# Reading a nanobody interface, replacement by replacement

The target is an AbrB/MazE/SpoVT family DNA-binding domain-containing protein from Chloroflexota: MERTHQIVNDQGLHIPLPLIEEYGFRPGEEVIVEMDADGIRITAAALSQTEIEDKALKLLMRHLGDAVVVNASWAENSPLQAWVVAVSPRGHTAQLGEIVFSKRGDLISNLDEALSQMRRQAIQLAATSK

The starting binder is a nanobody (VHH): QVQLVESGGGLVQAGGSLRLSCAASGSGSNILEMGWYRQAPGKQREVVATSSEDGNTNYADSVKGRFTISRDNDKNTVDLQMNNLKPEDTADYYCRAFAKDEEGYITGYWGQGTQVTVSS

This is the structural model for those sequences.
């Protein structure tokens, strides 16, 4: 547990960015502030499924073009605590591979390794008639 | 780099039981979660059951009470005991593992799949 002392002033409470950036707080991004009798809890806002899918498509466009679709799912009840984005060829139910994002939308899988797996799987799918 | 080897699939009559097993091999990675997924013809792949390193488990509603997942962290194996099997359980079953490497990247790995066919 890290501890710091900050002063509330007439503009409120300021926590310097260098103290909190390693916990996932970045300038311009939304936070959730919960207030109750126990105190104030501040957490980074999570992205929605649609926002994660849009982010994944933008990332994949530079590497795979528009030949793929994505489906994000949340790994609930798991230490993973991440969005798993399944990547499939457009019009196909077979899966090419996956990429993993944090709840805030940071890529936490190895992109080069994931792309290599997807390209290899695409070749295998093209070689079979199934 | 993690390799997953599945075993235990086959043909079984409705009401019967089957045990799937999956072994993960490889070094330099911490396996956070292992599980079983399935894909019936013409359908999307769906989660069946997962087991995390800390012992938490999760089951699809359609298999609760009939399937049991168990994990051996020392051997990096995950088993799926499937009881009271129904024709709708017919699918290709895939082992899955998520691993974190020394740099902190998380990668998902799939096995090759094993066919389970439940005859009525």
């Amino acid at each position: 547990m890290e501890r710091t002392h900050q002063i509330v002033n007439d503009q409120g409470l300021h926590i310097p960015l260098p103290l909190i950036e390693e916990y996932g707080f970045r300038p311009g991004e939304e936070v959730i502030v919960e207030m109750d009798a126990d105190g104030i809890r501040i957490t980074a806002a999570a992205l929605s499924q649609t926002e994660i899918e849009d982010k994944a498509l933008k990332l994949l466009m530079r590497h795979l073009g528009d030949a793929v679709v994505v489906n994000a799912s949340w790994a609930e009840n798991s230490p993973l605590q991440a969005w798993v984005v399944a990547v499939s060829p457009r019009g196909h139910t077979a899966q090419l591979g996956e990429i993993v994002f944090s709840k805030r939308g940071d890529l936490i899988s190895n992109l080069d390794e994931a792309l290599s797996q997807m390209r290899r799987q695409a070749i295998q799918l093209a070689a079979t008639s199934k | 780099q993690v390799q997953l080897v599945e075993s235990g699939g086959g043909l079984v009559q409705a009401g019967g039981s089957l045990r799937l097993s999956c072994a993960a091999s490889g070094s330099g990675s911490n396996i956070l979660e292992m599980g079983w997924y399935r894909q019936a013809p013409g359908k999307q792949r769906e989660v069946v059951a997962t087991s995390s390193e800390d012992g938490n488990t999760n089951y699809a509603d359609s298999v609760k009470g009939r399937f049991t997942i168990s994990r051996d962290n020392d051997k990096n194996t995950v088993d799926l005991q499937m009881n009271n099997l129904k024709p709708e359980d017919t699918a290709d079953y895939y082992c899955r593992a998520f691993a974190k490497d020394e740099e902190g990247y998380i990668t998902g790995y799939w096995g090759q799949g094993t066919q389970v066919t439940v005859s009525s």

The site on the target combines strand residues A75, E76, N77, L80, V84, E98 and V100 with loop residues S78, P79, I108, S109 and N110. All structures and binding outcomes here are computed predictions, not assay results. Numbering is sequential along each chain and follows no antibody scheme.

Each mutant is built on the baseline, the best design so far. We begin from the starting nanobody, which has no reliable placement on the target.

## Y109N

May I ask whether Y109N is bad news for binding?

Result: Yes, the prediction is bad news. This CDR3 replacement trades an aromatic ring for a small amide. Neither version docks reliably, so contacts cannot explain the loss.

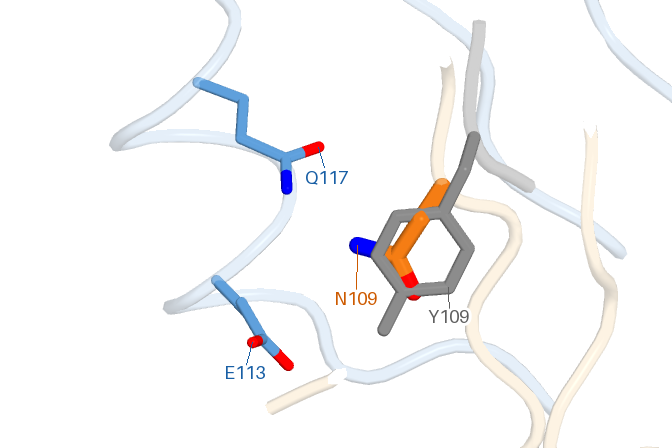
Binder Y109N beside target E113 and Q117, with the old side chain gray, the new one orange and target residues blue. Here and below, any dashes link polar atoms that lie close in one sampled model; the text follows the consensus of the predictions, so the two can differ.

## Y105F and I106F

What do Y105F and I106F do to the strength of the complex?

Result: They are predicted to weaken it. CDR3 loses a hydroxyl at 105 and gains a ring at 106. The binder's position stays uncertain, and this mutant cannot separate the two effects.

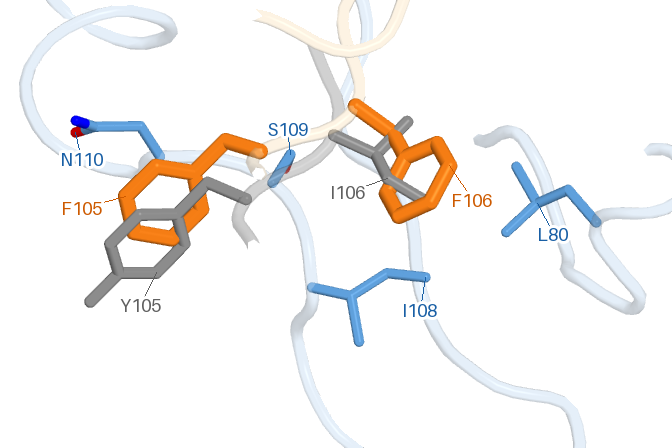
Binder Y105F and I106F with target L80, I108, S109 and N110.

## I106F

Might you tell me whether I106F alone makes a weaker binder?

Result: Yes, a weaker one in the prediction, again without a settled placement. The ring is therefore harmful even without Y105F, perhaps because position 106 prefers a compact, branched side chain.

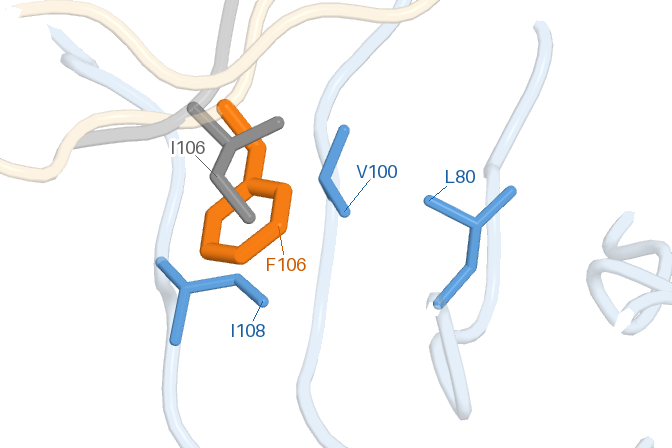
Binder I106F with target L80, V100 and I108.

## F98T

Is the F98T mutant a stronger binder than the baseline?

Result: No, it is computed to be about equivalent. Exchanging this CDR3 ring for a small polar group leaves the docking unresolved, and the binder keeps F98.

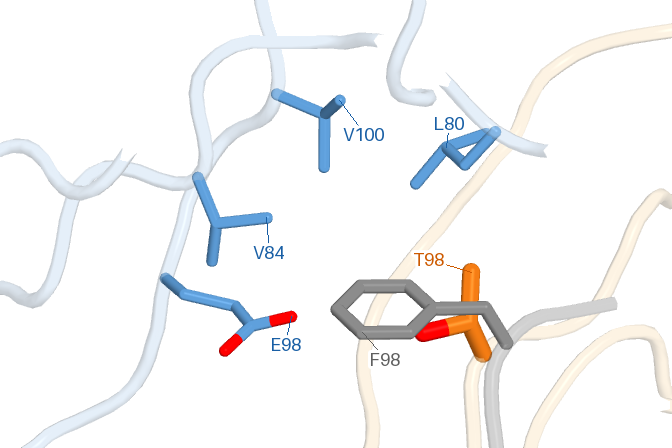
Binder F98T with target L80, V84, E98 and V100.

## T107Y and G108L

What happens to binding with T107Y and G108L?

Result: Predicted binding likely stays put. The mutant does take up a definite position, with CDR3's Y107 against target N110 and E113, and L108 against target V84, E98 and V100. Leucine beside valines is sensible chemistry, yet plausible contacts need not bring a gain. Neither replacement is kept.

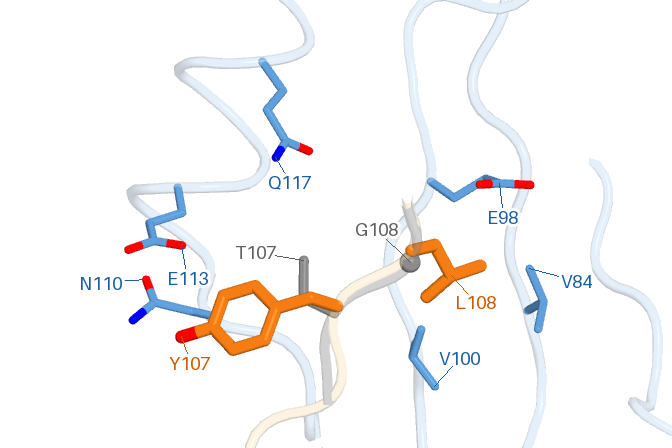
Binder T107Y and G108L with target V84, E98, V100, N110, E113 and Q117.

## S52H

Would the S52H mutant bind less well than the baseline?

Result: Yes, it is expected to bind less well. Histidine may be too bulky for this CDR2 position, though neither version offers a dependable structure to check that against.

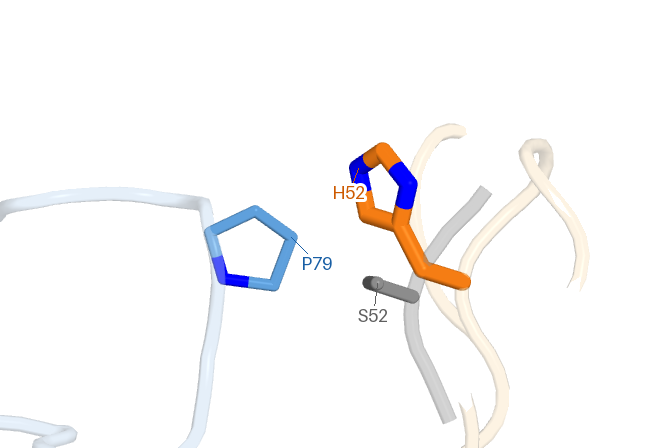
Binder S52H with target P79.

## E53I and N58K

Are E53I and N58K bad news for binding?

Result: No, they are good news for predicted binding, and the binder now settles onto the target. In CDR2, I53 grazes target P79, while K58 hydrogen-bonds to the backbone of target E76.

Removing an acid and adding a base may suit the surroundings of the acidic E76, and isoleucine offers proline a nonpolar neighbor. We cannot tell which matters more. Both replacements enter the baseline.

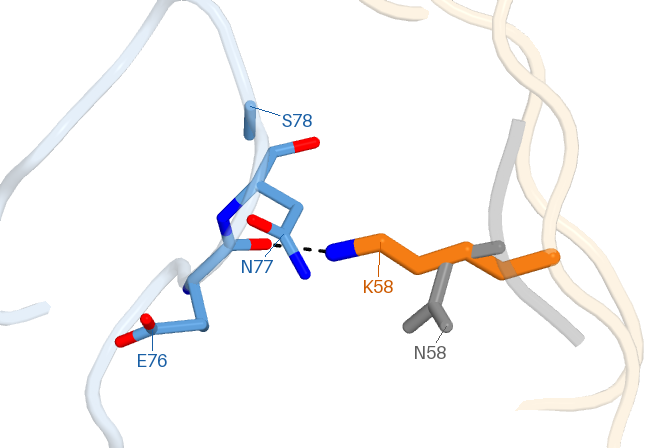
Binder N58K with target E76, N77 and S78.

## K100I and E103R

What do K100I and E103R do to the strength of the complex?

Result: They weaken the modelled complex, and its arrangement becomes uncertain. Neither original CDR3 residue touches the target consistently, so lost contacts do not explain this. Altering the charges might affect the loop's own shape.

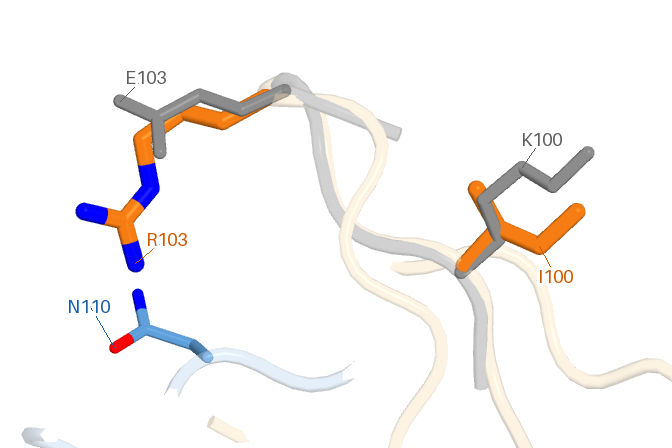
Binder K100I and E103R, laid onto the baseline's pose, with target N110.

## G108W

I wonder, does G108W make this a weaker binder?

Result: Yes, it is predicted to be far weaker. Binder G108 only brushes target E98 and Q117, and with tryptophan no dependable docking remains. The large indole probably needs more room than this spot affords: light contact does not imply an empty cavity.

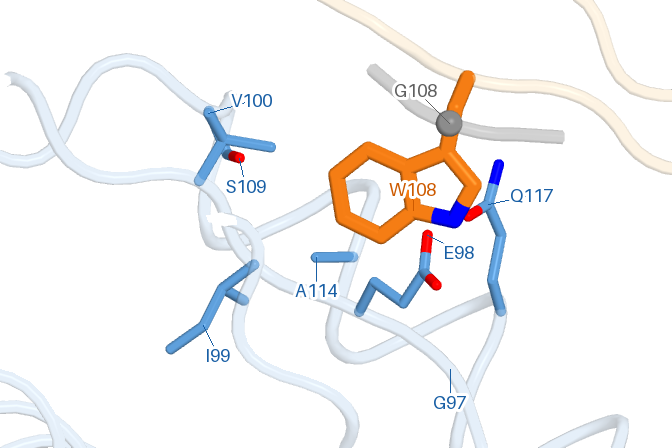
Binder G108W with target G97, E98, I99, V100, S109, A114 and Q117.

## L32R and E103Y

Is the mutant with L32R and E103Y a stronger binder than the baseline?

Result: No, it is computed to be much weaker, and it loses its defined placement. In the baseline, CDR1's L32 lightly touches target P79 and L80, while binder E103 has no lasting partner on the target. A charge beside those nonpolar residues could be costly, but E103Y may share the blame.

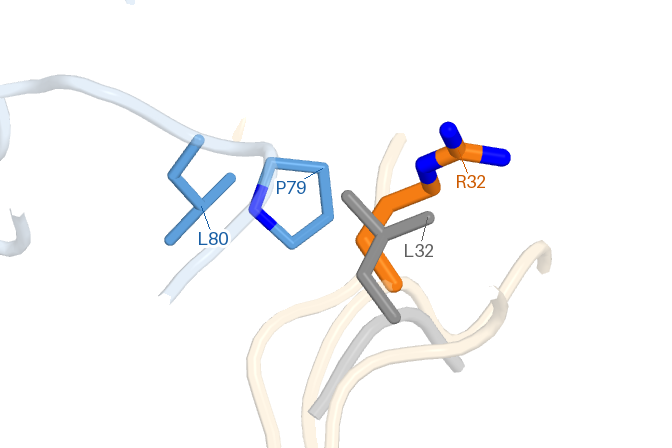
Binder L32R with target P79 and L80.

## I106E

What happens to binding in the I106E mutant?

Result: Predicted binding likely drops a long way. Binder I106 rests against target L80 and forms a backbone-to-backbone hydrogen bond with target I108, whereas the mutant cannot be placed reliably. Glutamate has the same backbone groups, so the probable trouble is its charged side chain in a hydrophobic spot.

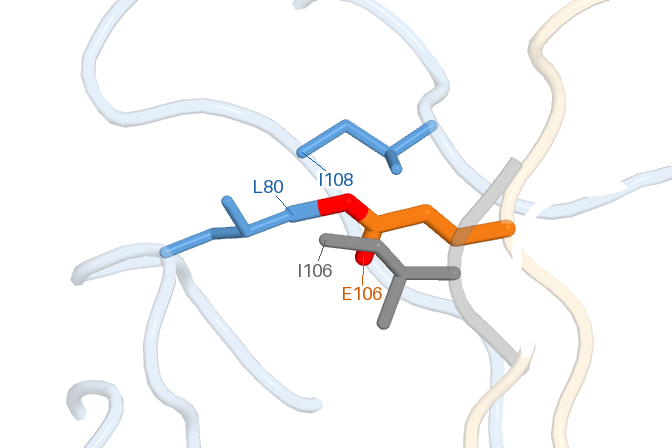
Binder I106E with target L80 and I108.

## K58R and Y105N

Would the mutant with K58R and Y105N bind less well than the baseline?

Result: Yes, far less well, by prediction. Binder K58 bonds to the backbone of target E76, and Y105 lies against target S109 and N110; the mutant has no clear binding geometry. Arginine keeps the charge but changes its shape, while asparagine gives up a broad packing surface. Either could be responsible.

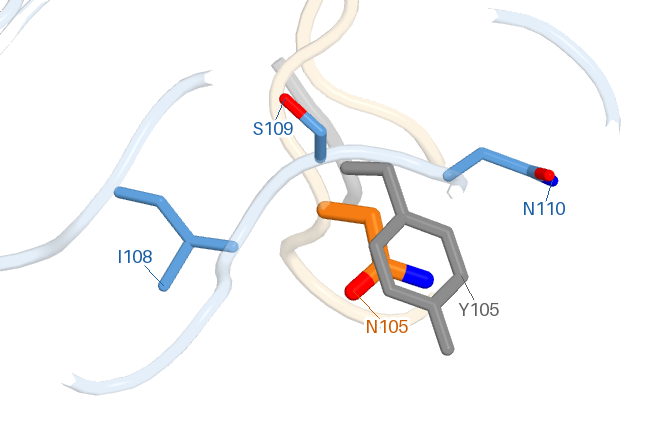
Binder Y105N with target I108, S109 and N110.

## S52F and G108N

May I ask whether S52F and G108N are bad news for binding?

Result: Yes, very bad news for computed binding, and the docking becomes unreliable. Binder S52 sits against target P79, and G108 skims target E98 and Q117. Crowding at 52 would agree with S52H, but a polar amide at 108 may also hurt.

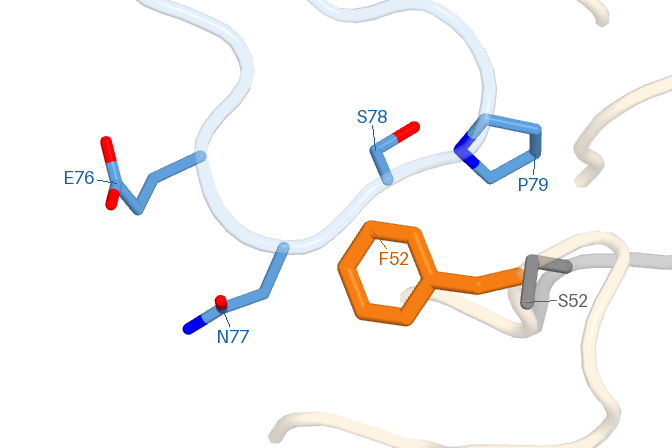
Binder S52F, laid onto the baseline's pose, with target E76, N77, S78 and P79.

## Y109R

What does Y109R do to the strength of the complex?

Result: It weakens the predicted complex and leaves the binder's position in doubt. Binder Y109 makes only glancing contact with target E113 and Q117, and the nearby acid does not make arginine a good choice. Since asparagine also loses here, the ring may matter in a way these contacts do not reveal.

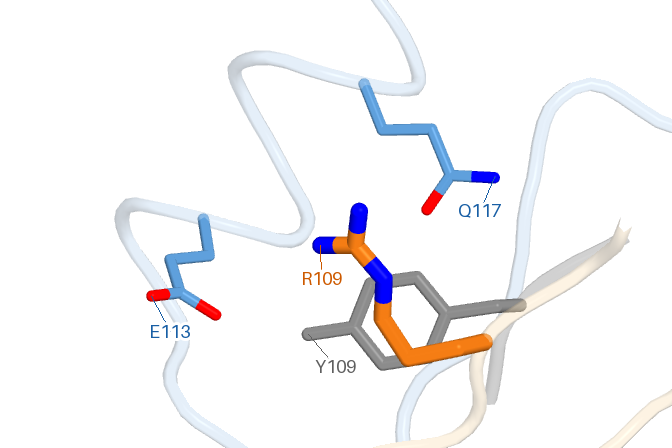
Binder Y109R with target E113 and Q117.

## G108P

Might you tell me whether G108P makes a weaker binder?

Result: Not weaker; it is predicted to be stronger, in fact. Where glycine brushes target E98 and Q117, proline presses against target V100. Its small ring may add nonpolar contact and stiffen CDR3, without tryptophan's bulk or asparagine's polarity. Leucine, which also reaches V100 but brings no gain alongside T107Y in the starting design, lacks that rigidity.

Elsewhere, binder T50 gains a hydrogen bond to target N77, and K58 a salt bridge with target E76. Binder Q39 loses its hydrogen bond to the backbone of target T93, and S52 its packing against target P79. P108 joins I53 and K58 in the baseline.

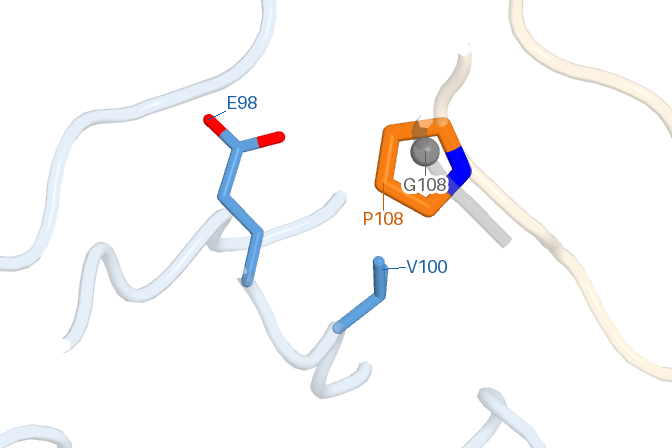
Binder G108P with target E98 and V100.

## E33L and I106V

Is the mutant with E33L and I106V a stronger binder than the baseline?

Result: Yes, far stronger in the prediction. In CDR1, E33 scarcely reaches target N77 and L80, whereas L33 nestles against both. Binder V106 preserves isoleucine's packing and backbone hydrogen bond with target I108. Meanwhile, binder K58 exchanges its salt bridge with target E76 for a hydrogen bond to that residue's backbone.

Replacing a charge beside L80 with a hydrocarbon is an appealing explanation, but neither replacement is tested alone. Both are kept.

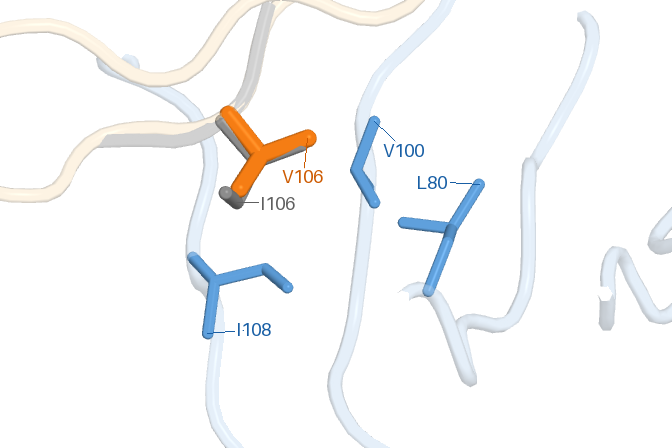
Binder I106V with target L80, V100 and I108.

## The design with E33L, E53I, N58K, I106V and G108P

The best design overall has a confidently modelled interface and is predicted to bind far better than the start: QVQLVESGGGLVQAGGSLRLSCAASGSGSNILLMGWYRQAPGKQREVVATSSIDGNTKYADSVKGRFTISRDNDKNTVDLQMNNLKPEDTADYYCRAFAKDEEGYVTPYWGQGTQVTVSS

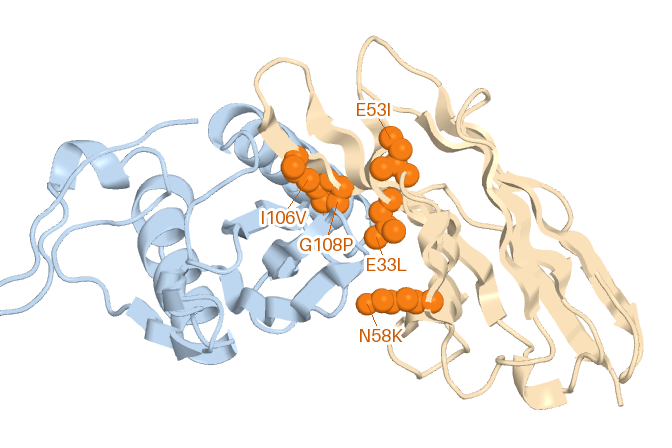
The whole final complex, with the target pale blue, the binder pale orange and side chains that differ from the start as orange spheres.

So what does this target want from a binder? The predictions favor modestly sized nonpolar side chains against its hydrophobic residues: binder L33 at target L80, I53 at P79, V106 at I108, and P108 at V100. Position 106 also pairs backbones with target I108 and accepts either valine or isoleucine.

They also favor polar partners for the target's E76 to S78 stretch. Binder K58 hydrogen-bonds to the E76 backbone, binder T50 and the N56 backbone to N77, and the binder's small S52 to the S78 backbone. In CDR3, R96 forms a salt bridge with target E98, Y105 covers target S109 and N110, and F98 meets target L80 and V84. Evidence for needing these exact CDR3 side chains is thinner: R96 is never varied, Y105 changes only in pairs, and F98T is neutral in the starting design.

On the binder, the predictions argue against phenylalanine or glutamate at 106, tryptophan at 108, bulky rings at 52, and trading Y109 for asparagine or arginine. Arginine at 32 is also suspect, though it appears only in a pair.